Q: The target is a TfoX N-terminal domain-containing protein from Saccharospirillum, with this sequence: MDKINRSRRIHYLLQFIPEDLTPQVGIYFGEHVVRVEGQLCLVVTLDGDVGIRATDPELEAKLLRTCGRRNWVAHGRVYEQWYLLPGDQALGQAPVTDWVRQSAEGSAALARREEARMRS

The starting antibody Fv, numbered sequentially along each chain, is: VH: QVQLVQSGAEVKKPGASVKVSCKASGYTFTSYVTHWVRQAPGQGLEYMGWIINYDGITNYAQKFQGRVTMTRDTSISTVYMEVRRLRSDDTAVYYCATISYYRSVWGQGTLVTVSS VL: DIVMTQSPSSLSASVGDRVTITCRASQNINNLLHWYQHEPGKAPKLLIYAASKLHGGVTSRFSGSGSGTDFTLTISTLQPEDFATYYCLQIVQFPNTFGGGTKVDIK

The two are predicted to dock like this:
Amino acid sequence: MDKINRSRRIHYLLQFIPEDLTPQVGIYFGEHVVRVEGQLCLVVTLDGDVGIRATDPELEAKLLRTCGRRNWVAHGRVYEQWYLLPGDQALGQAPVTDWVRQSAEGSAALARREEARMRS
Amino acid sequence: QVQLVQSGAEVKKPGASVKVSCKASGYTFTSYVTHWVRQAPGQGLEYMGWIINYDGITNYAQKFQGRVTMTRDTSISTVYMEVRRLRSDDTAVYYCATISYYRSVWGQGTLVTVSS
Amino acid sequence: DIVMTQSPSSLSASVGDRVTITCRASQNINNLLHWYQHEPGKAPKLLIYAASKLHGGVTSRFSGSGSGTDFTLTISTLQPEDFATYYCLQIVQFPNTFGGGTKVDIK
């Protein structure tokens, strides 16, 4: 998938993240990503798949049931908590819009726990 | 407290161009997509397209392909929408907006009148 | 493009009436539908997001229901400030598309 359409796709999915989490689009090893409070929660891969970070066991079970063992791979590293959906299945589908929100909320919670731990 | 403030009303002749500005405040400009919508007199709302504030990538509804150009200037948090080769049926109020799953914020509208 | 068919195109009603407006999508849009109130000369105002969720600060006289292709906006007890034009908008795919609008006039 070309860069223009990958940008369109990540920005379409961005709308399902609550604005108070201040999500920011960026690039991670050439792939478009969204960060919330410094934590990655969403990726559009070079071939246009949508990767969602499983931030709790319930979300992981739902993603695994739908995606199988299709994990995100970037820079030779397998991201085992990340599940890939075909991009055309991710656009505007009800469970996916909830999963994007849940991943962003969970990633923000992880960031806050990490920040609290480093202050102690 | 997100606000969108548009440039003032314009009167143009057929064949001319118009460029409407939309200045944003109260949010991180590069985190949003700016949409444009118009309403001709006596008509409903008509979706025109959007620009990604972050990278300037656009998408235009088919009716407007080739006549509409959207740009932005991130240094002043402003989006521009230009309609070329104006016709009388381009007379409308033009709105910029942020539209998401959770909310929308709209500019006050810019009346563009095209008359011979 | 997804066609949004809105009914009725206009209606006349009195203060205190229950008003129902429908919107039908040409294909499944899940719950990705917004309802707007619009008066000429003003910006459109979001009433209902995601088919059924009341936008902050909007009076609970407004409610939305439906999913898939059939959606309804209801005004439980019409007030003088509710005489306006109402639009549905799908946000599932580009281009976003509005319904044709429903003008609510004083009887």

A: Every structure and binding outcome here is a computed prediction, and none has been measured.

Q: What does light V92Q do?

A: It outperforms the starting design in silico. In CDR-L3, valine packs against target G92 and hydrogen-bonds through its backbone to target Y12. Glutamine keeps the bond and loses the packing, while light N30 gains contact with target Q93. A polar side chain may suit the edge of this target loop better. This mutant becomes the parent sequence.

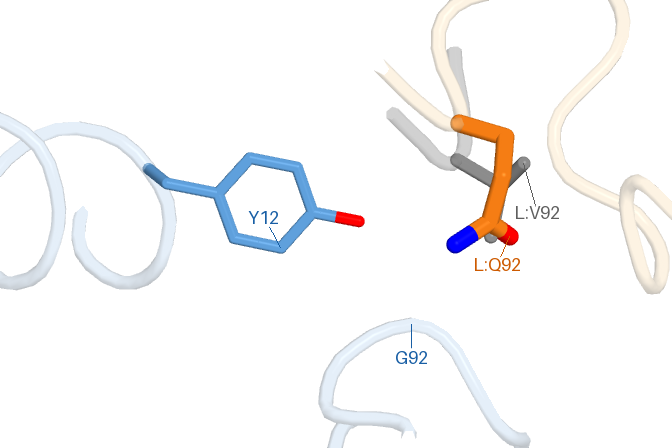
Light V92Q is shown near target Y12 and G92, with the old side chain gray, the new one orange and target residues blue. Throughout, dashed lines are the polar contacts of just the one model drawn; only those that persist from model to model count as bonds in the text.

Q: How does heavy S31P/D55N fare?

A: Predicted binding is greatly reduced. Heavy N55 keeps the aspartate's hydrogen bond to target S7, but proline in CDR-H1 cannot make the serine's bond to the target P23 backbone and only grazes target L14. Despite new light-chain hydrogen bonds, heavy V33, I52 and Y54 lose packing on target R8 or H11. Proline may distort the loop, though either mutation could be responsible.

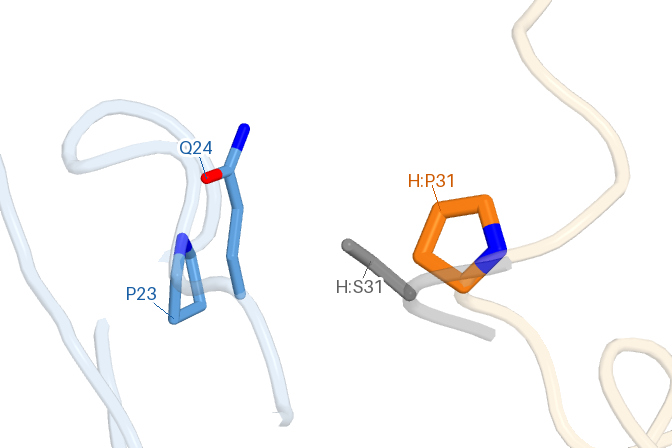
Heavy S31P is shown with target P23 and Q24.

Q: And heavy S31T/S100D?

A: This mutant underperforms badly in silico. No reliable complex is predicted, so its contacts are unknown. In the parent sequence, heavy S100 in CDR-H3 lies against target Q15 and hydrogen-bonds to target E19. Aspartate could repel that glutamate, but threonine might also disturb the bond from heavy position 31 to target P23.

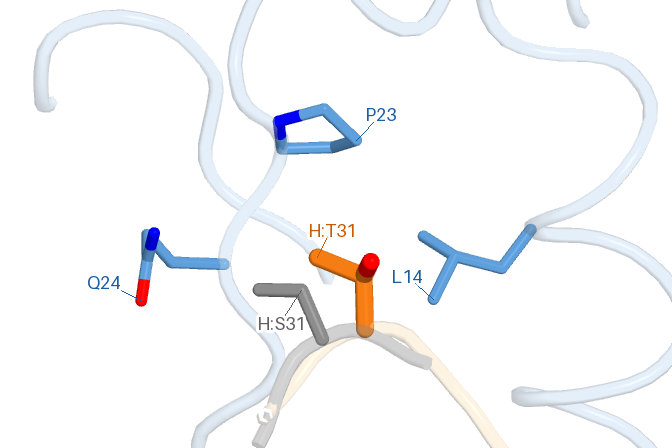
Heavy S31T is shown with target L14, P23 and Q24.

Q: What happens with heavy Y32N/light N30T?

A: Predicted binding is reduced. The heavy Y32 ring rests on target E19, which the shorter asparagine hardly reaches. In CDR-L1, threonine trades packing on target G92 and Q93 for a hydrogen bond to the G92 backbone. Lost packing at either site could explain the decline.

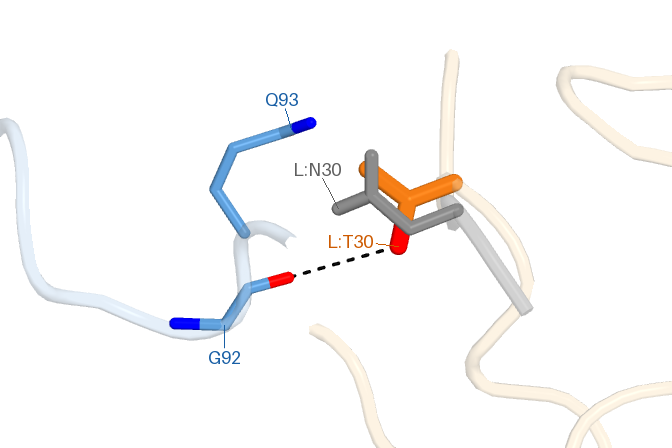
Light N30T is shown with target G92 and Q93.

Q: What about light F94L?

A: It underperforms the parent sequence in silico. Neither side chain holds a consistent contact with the target, although the backbone bond from heavy T58 to target R8 disappears. The ring may help support neighboring loops, but the contacts give no direct explanation.

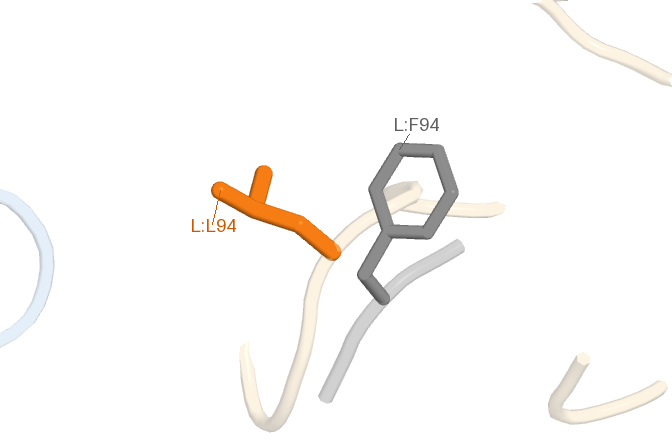
Light F94L is shown, with no target residue near enough to draw.

Q: How does light I91T compare?

A: Predicted binding is sharply reduced. Isoleucine in CDR-L3 only brushes target Y12 and Q15, whereas threonine hydrogen-bonds to Q15. Heavy Y101 and Y102 gain contacts too, but heavy Y32, I52 and Y54 lose packing on target E19, R8 and H11, respectively. The hydrophobic isoleucine may help position the loops, a role the new bond apparently cannot replace.

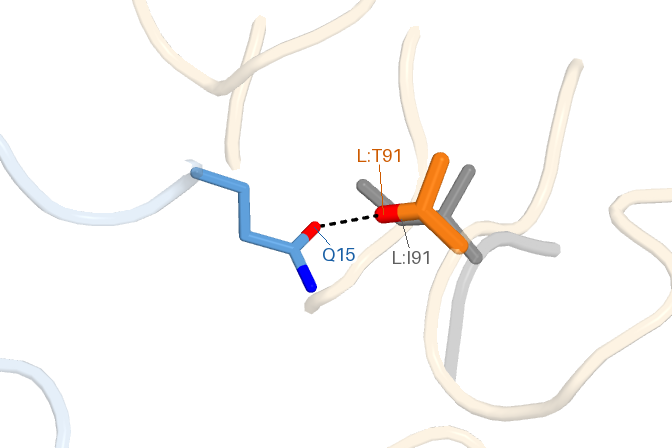
Light I91T is shown with target Q15.

Q: What is the effect of light L32Y?

A: The mutant underperforms in silico. Leucine in CDR-L1 packs on target F16 and G92. Tyrosine keeps F16 and reaches target T97, packing and hydrogen-bonding there. However, heavy Y101 loses its hold on target Q15, and light N30 slips off target Q93. The larger ring probably displaces its neighbors.

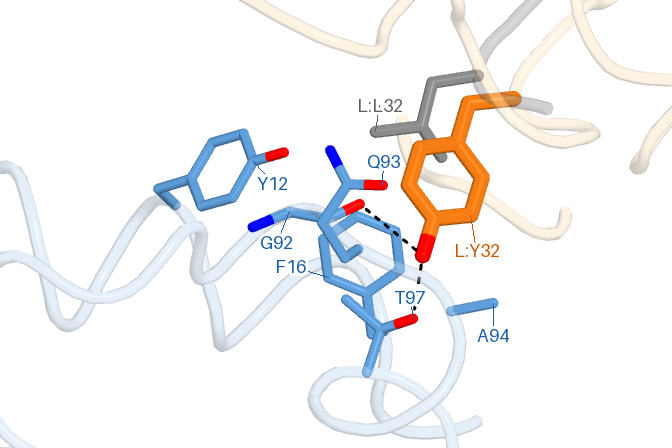
Light L32Y is shown with target Y12, F16, G92, Q93, A94 and T97.

Q: What comes of heavy I52Q/Y102V?

A: Predicted binding is severely reduced, with no dependable placement on the target. In the parent sequence, heavy I52 in CDR-H2 packs on target R8 and H11. Heavy Y102 in CDR-H3 covers target F16, I17 and P18 and hydrogen-bonds to the F16 backbone. Glutamine makes the first site polar, and valine removes the ring and hydroxyl from the second. Either could be costly.

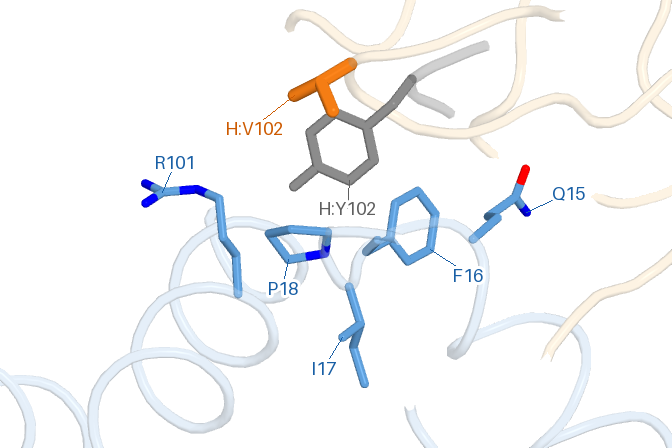
Heavy Y102V is shown with target Q15, F16, I17, P18 and R101.

Q: And light P95R?

A: Predicted binding is essentially unchanged. Neither proline nor arginine at this CDR-L3 position engages the target consistently. Neighboring light F94 now packs on target H11 and Y12, while heavy T58 loses its bond to target R8, so the changes may cancel. The parent sequence stays as it is.

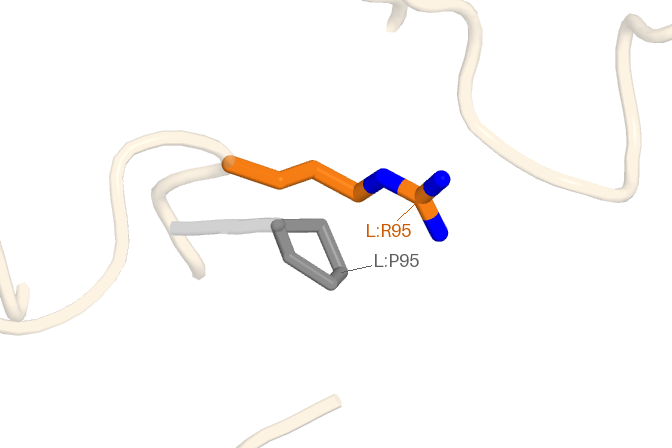
Light P95R is shown, with no target residue close enough to appear.

Q: What does heavy I57F do?

A: It underperforms by a wide margin in silico. Isoleucine in CDR-H2 packs against I4 in a target helix, and phenylalanine yields no trustworthy complex. Both are hydrophobic, so the ring's size or shape is the likely problem.

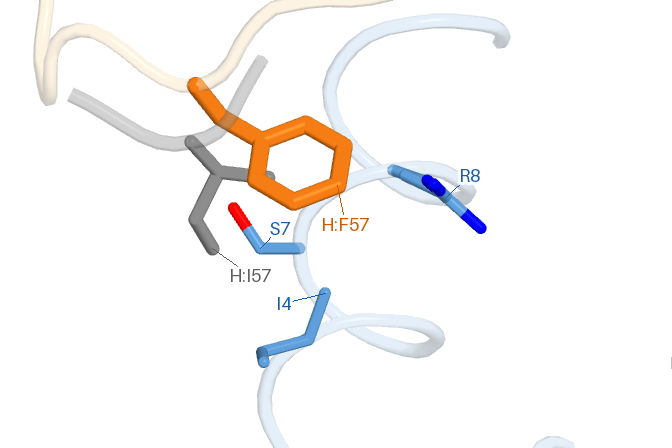
Heavy I57F is shown with target I4, S7 and R8.

Q: How does light P95R/N96R fare?

A: Predicted binding is improved. Light R95 still has no lasting target contact, but R96 hydrogen-bonds to target Q15, which the shorter asparagine does not engage. Light F94 settles against target R8 and H11. Heavy T58 loses its R8 bond, and heavy Y101 exchanges its earlier Q15 contacts for a bond between backbones. Since P95R alone is neutral, N96R appears to supply the gain, though it may need R95 beside it. Both mutations enter the parent sequence.

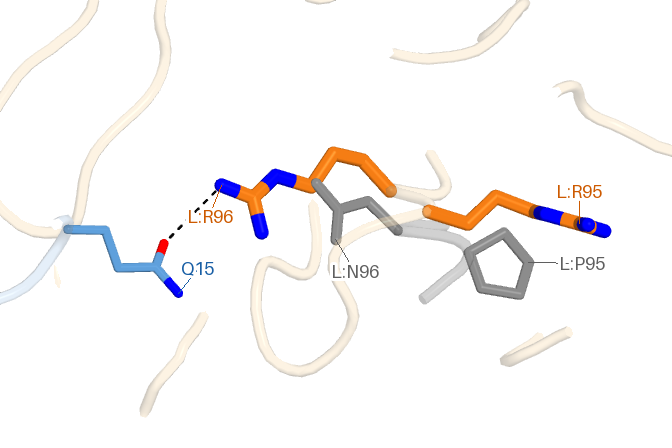
Light N96R and P95R are shown with target Q15.

Q: What about heavy S100P?

A: It underperforms the new parent sequence in silico. Proline still packs on target Q15 but has no hydroxyl to continue the serine's bond to target E19. Heavy Y32 picks up a bond to E19, apparently without making up the loss. Proline may also constrain CDR-H3.

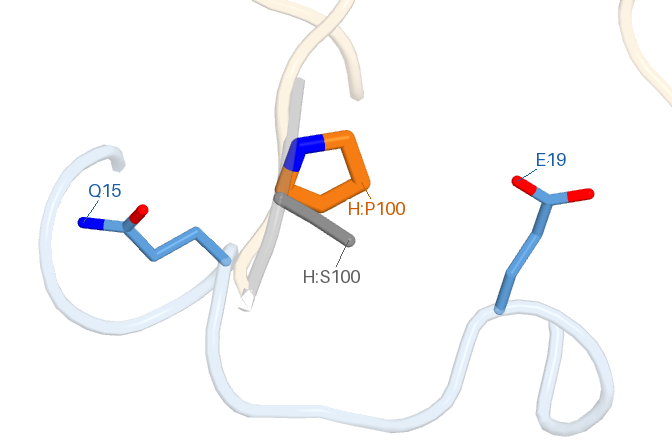
Heavy S100P is shown with target Q15 and E19.

Q: What happens with heavy R103K/light L32S?

A: Predicted binding is about the same. Lysine in CDR-H3 preserves the arginine's packing and salt bridge with target E19. Serine gives up the leucine's packing on target F16 and scarcely meets target G92, while heavy Y102 gains contact with target R101. Neither mutation is kept.

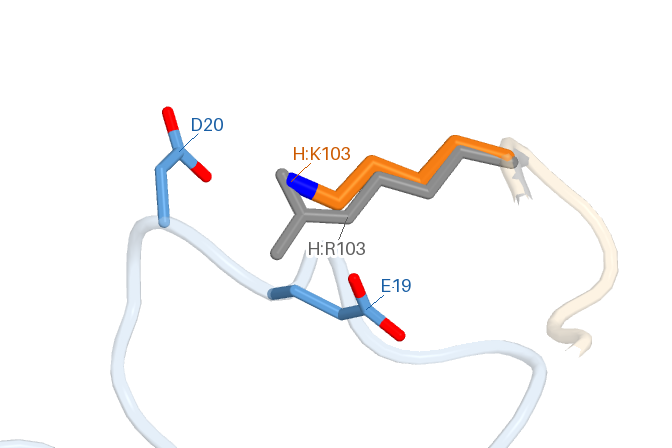
Heavy R103K, from the paired mutant, is shown with target E19 and D20.

Q: And heavy R103K alone?

A: Again, predicted binding is effectively unchanged, and the parent sequence stands. The salt bridge to target E19 persists, though light F94 loses contact with target R8. Either positive side chain seems to serve. Comparison with the previous mutant also suggests that the packing of light L32 is dispensable here.

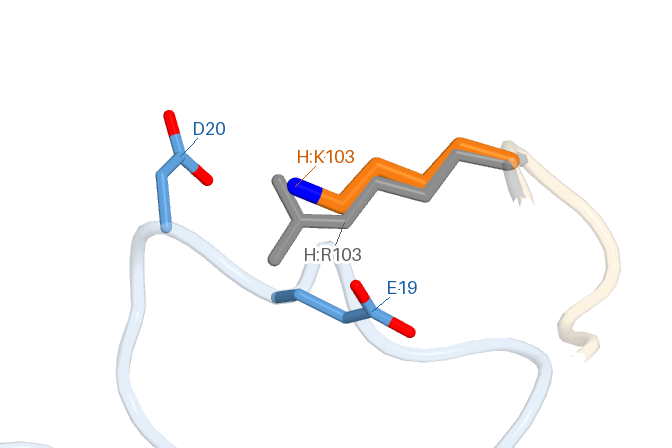
Heavy R103K is shown with target E19 and D20.

Q: What does heavy I52N do?

A: Predicted binding is greatly reduced. Asparagine hydrogen-bonds to target S7 and H11 and still packs on H11, but loses the isoleucine's packing on target R8. A new bond from the heavy T30 backbone to H11 does not rescue it. Burying a polar amide probably costs more than these bonds return, a reading consistent with the mutant containing I52Q.

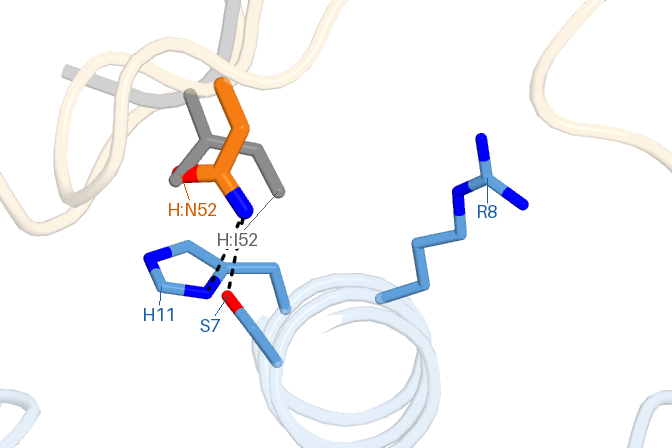
Heavy I52N is shown with target S7, R8 and H11.

Q: Which design is best overall?

A: Light V92Q/P95R/N96R, with the heavy chain unaltered, outperforms the start in silico and has a confidently predicted interface. Its sequence is: VH: QVQLVQSGAEVKKPGASVKVSCKASGYTFTSYVTHWVRQAPGQGLEYMGWIINYDGITNYAQKFQGRVTMTRDTSISTVYMEVRRLRSDDTAVYYCATISYYRSVWGQGTLVTVSS VL: DIVMTQSPSSLSASVGDRVTITCRASQNINNLLHWYQHEPGKAPKLLIYAASKLHGGVTSRFSGSGSGTDFTLTISTLQPEDFATYYCLQIQQFRRTFGGGTKVDIK

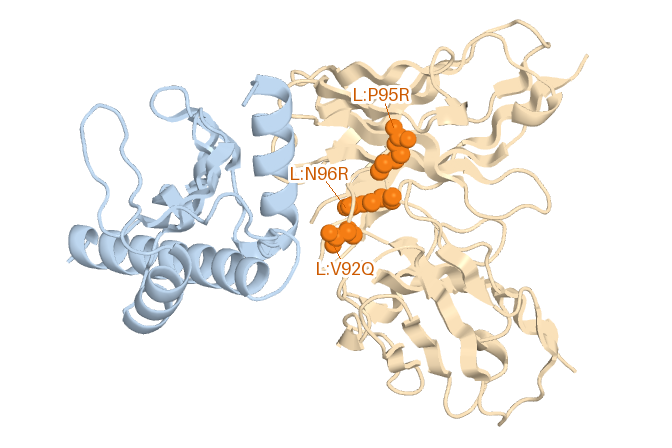
The final complex is shown with the target pale blue, the binder pale orange and side chains that differ from the start as orange spheres.

Q: What does this target want from a binder?

A: The predictions favor close packing along the target helix from I4 to F16. That means isoleucine at heavy 52 and 57, with heavy V33, W50 and Y54 and light F94 around target R8 and H11. Heavy Y101 and Y102 cover target F16, with Y102 extending to P18, although their individual contributions are untested.

Polar side chains are favored at particular sites: serine at heavy 100 and arginine or lysine at heavy 103 for target E19, arginine at light 96 for target Q15, and glutamine at light 92. Light 91 prefers isoleucine to threonine, while light 95 accepts proline or arginine.

The predictions argue against aromatic bulk at heavy 57 or light 32, leucine at light 94, proline at heavy 100, and polar replacements at heavy 52 or light 91. A new hydrogen bond is generally a poor trade here when existing packing is lost with it.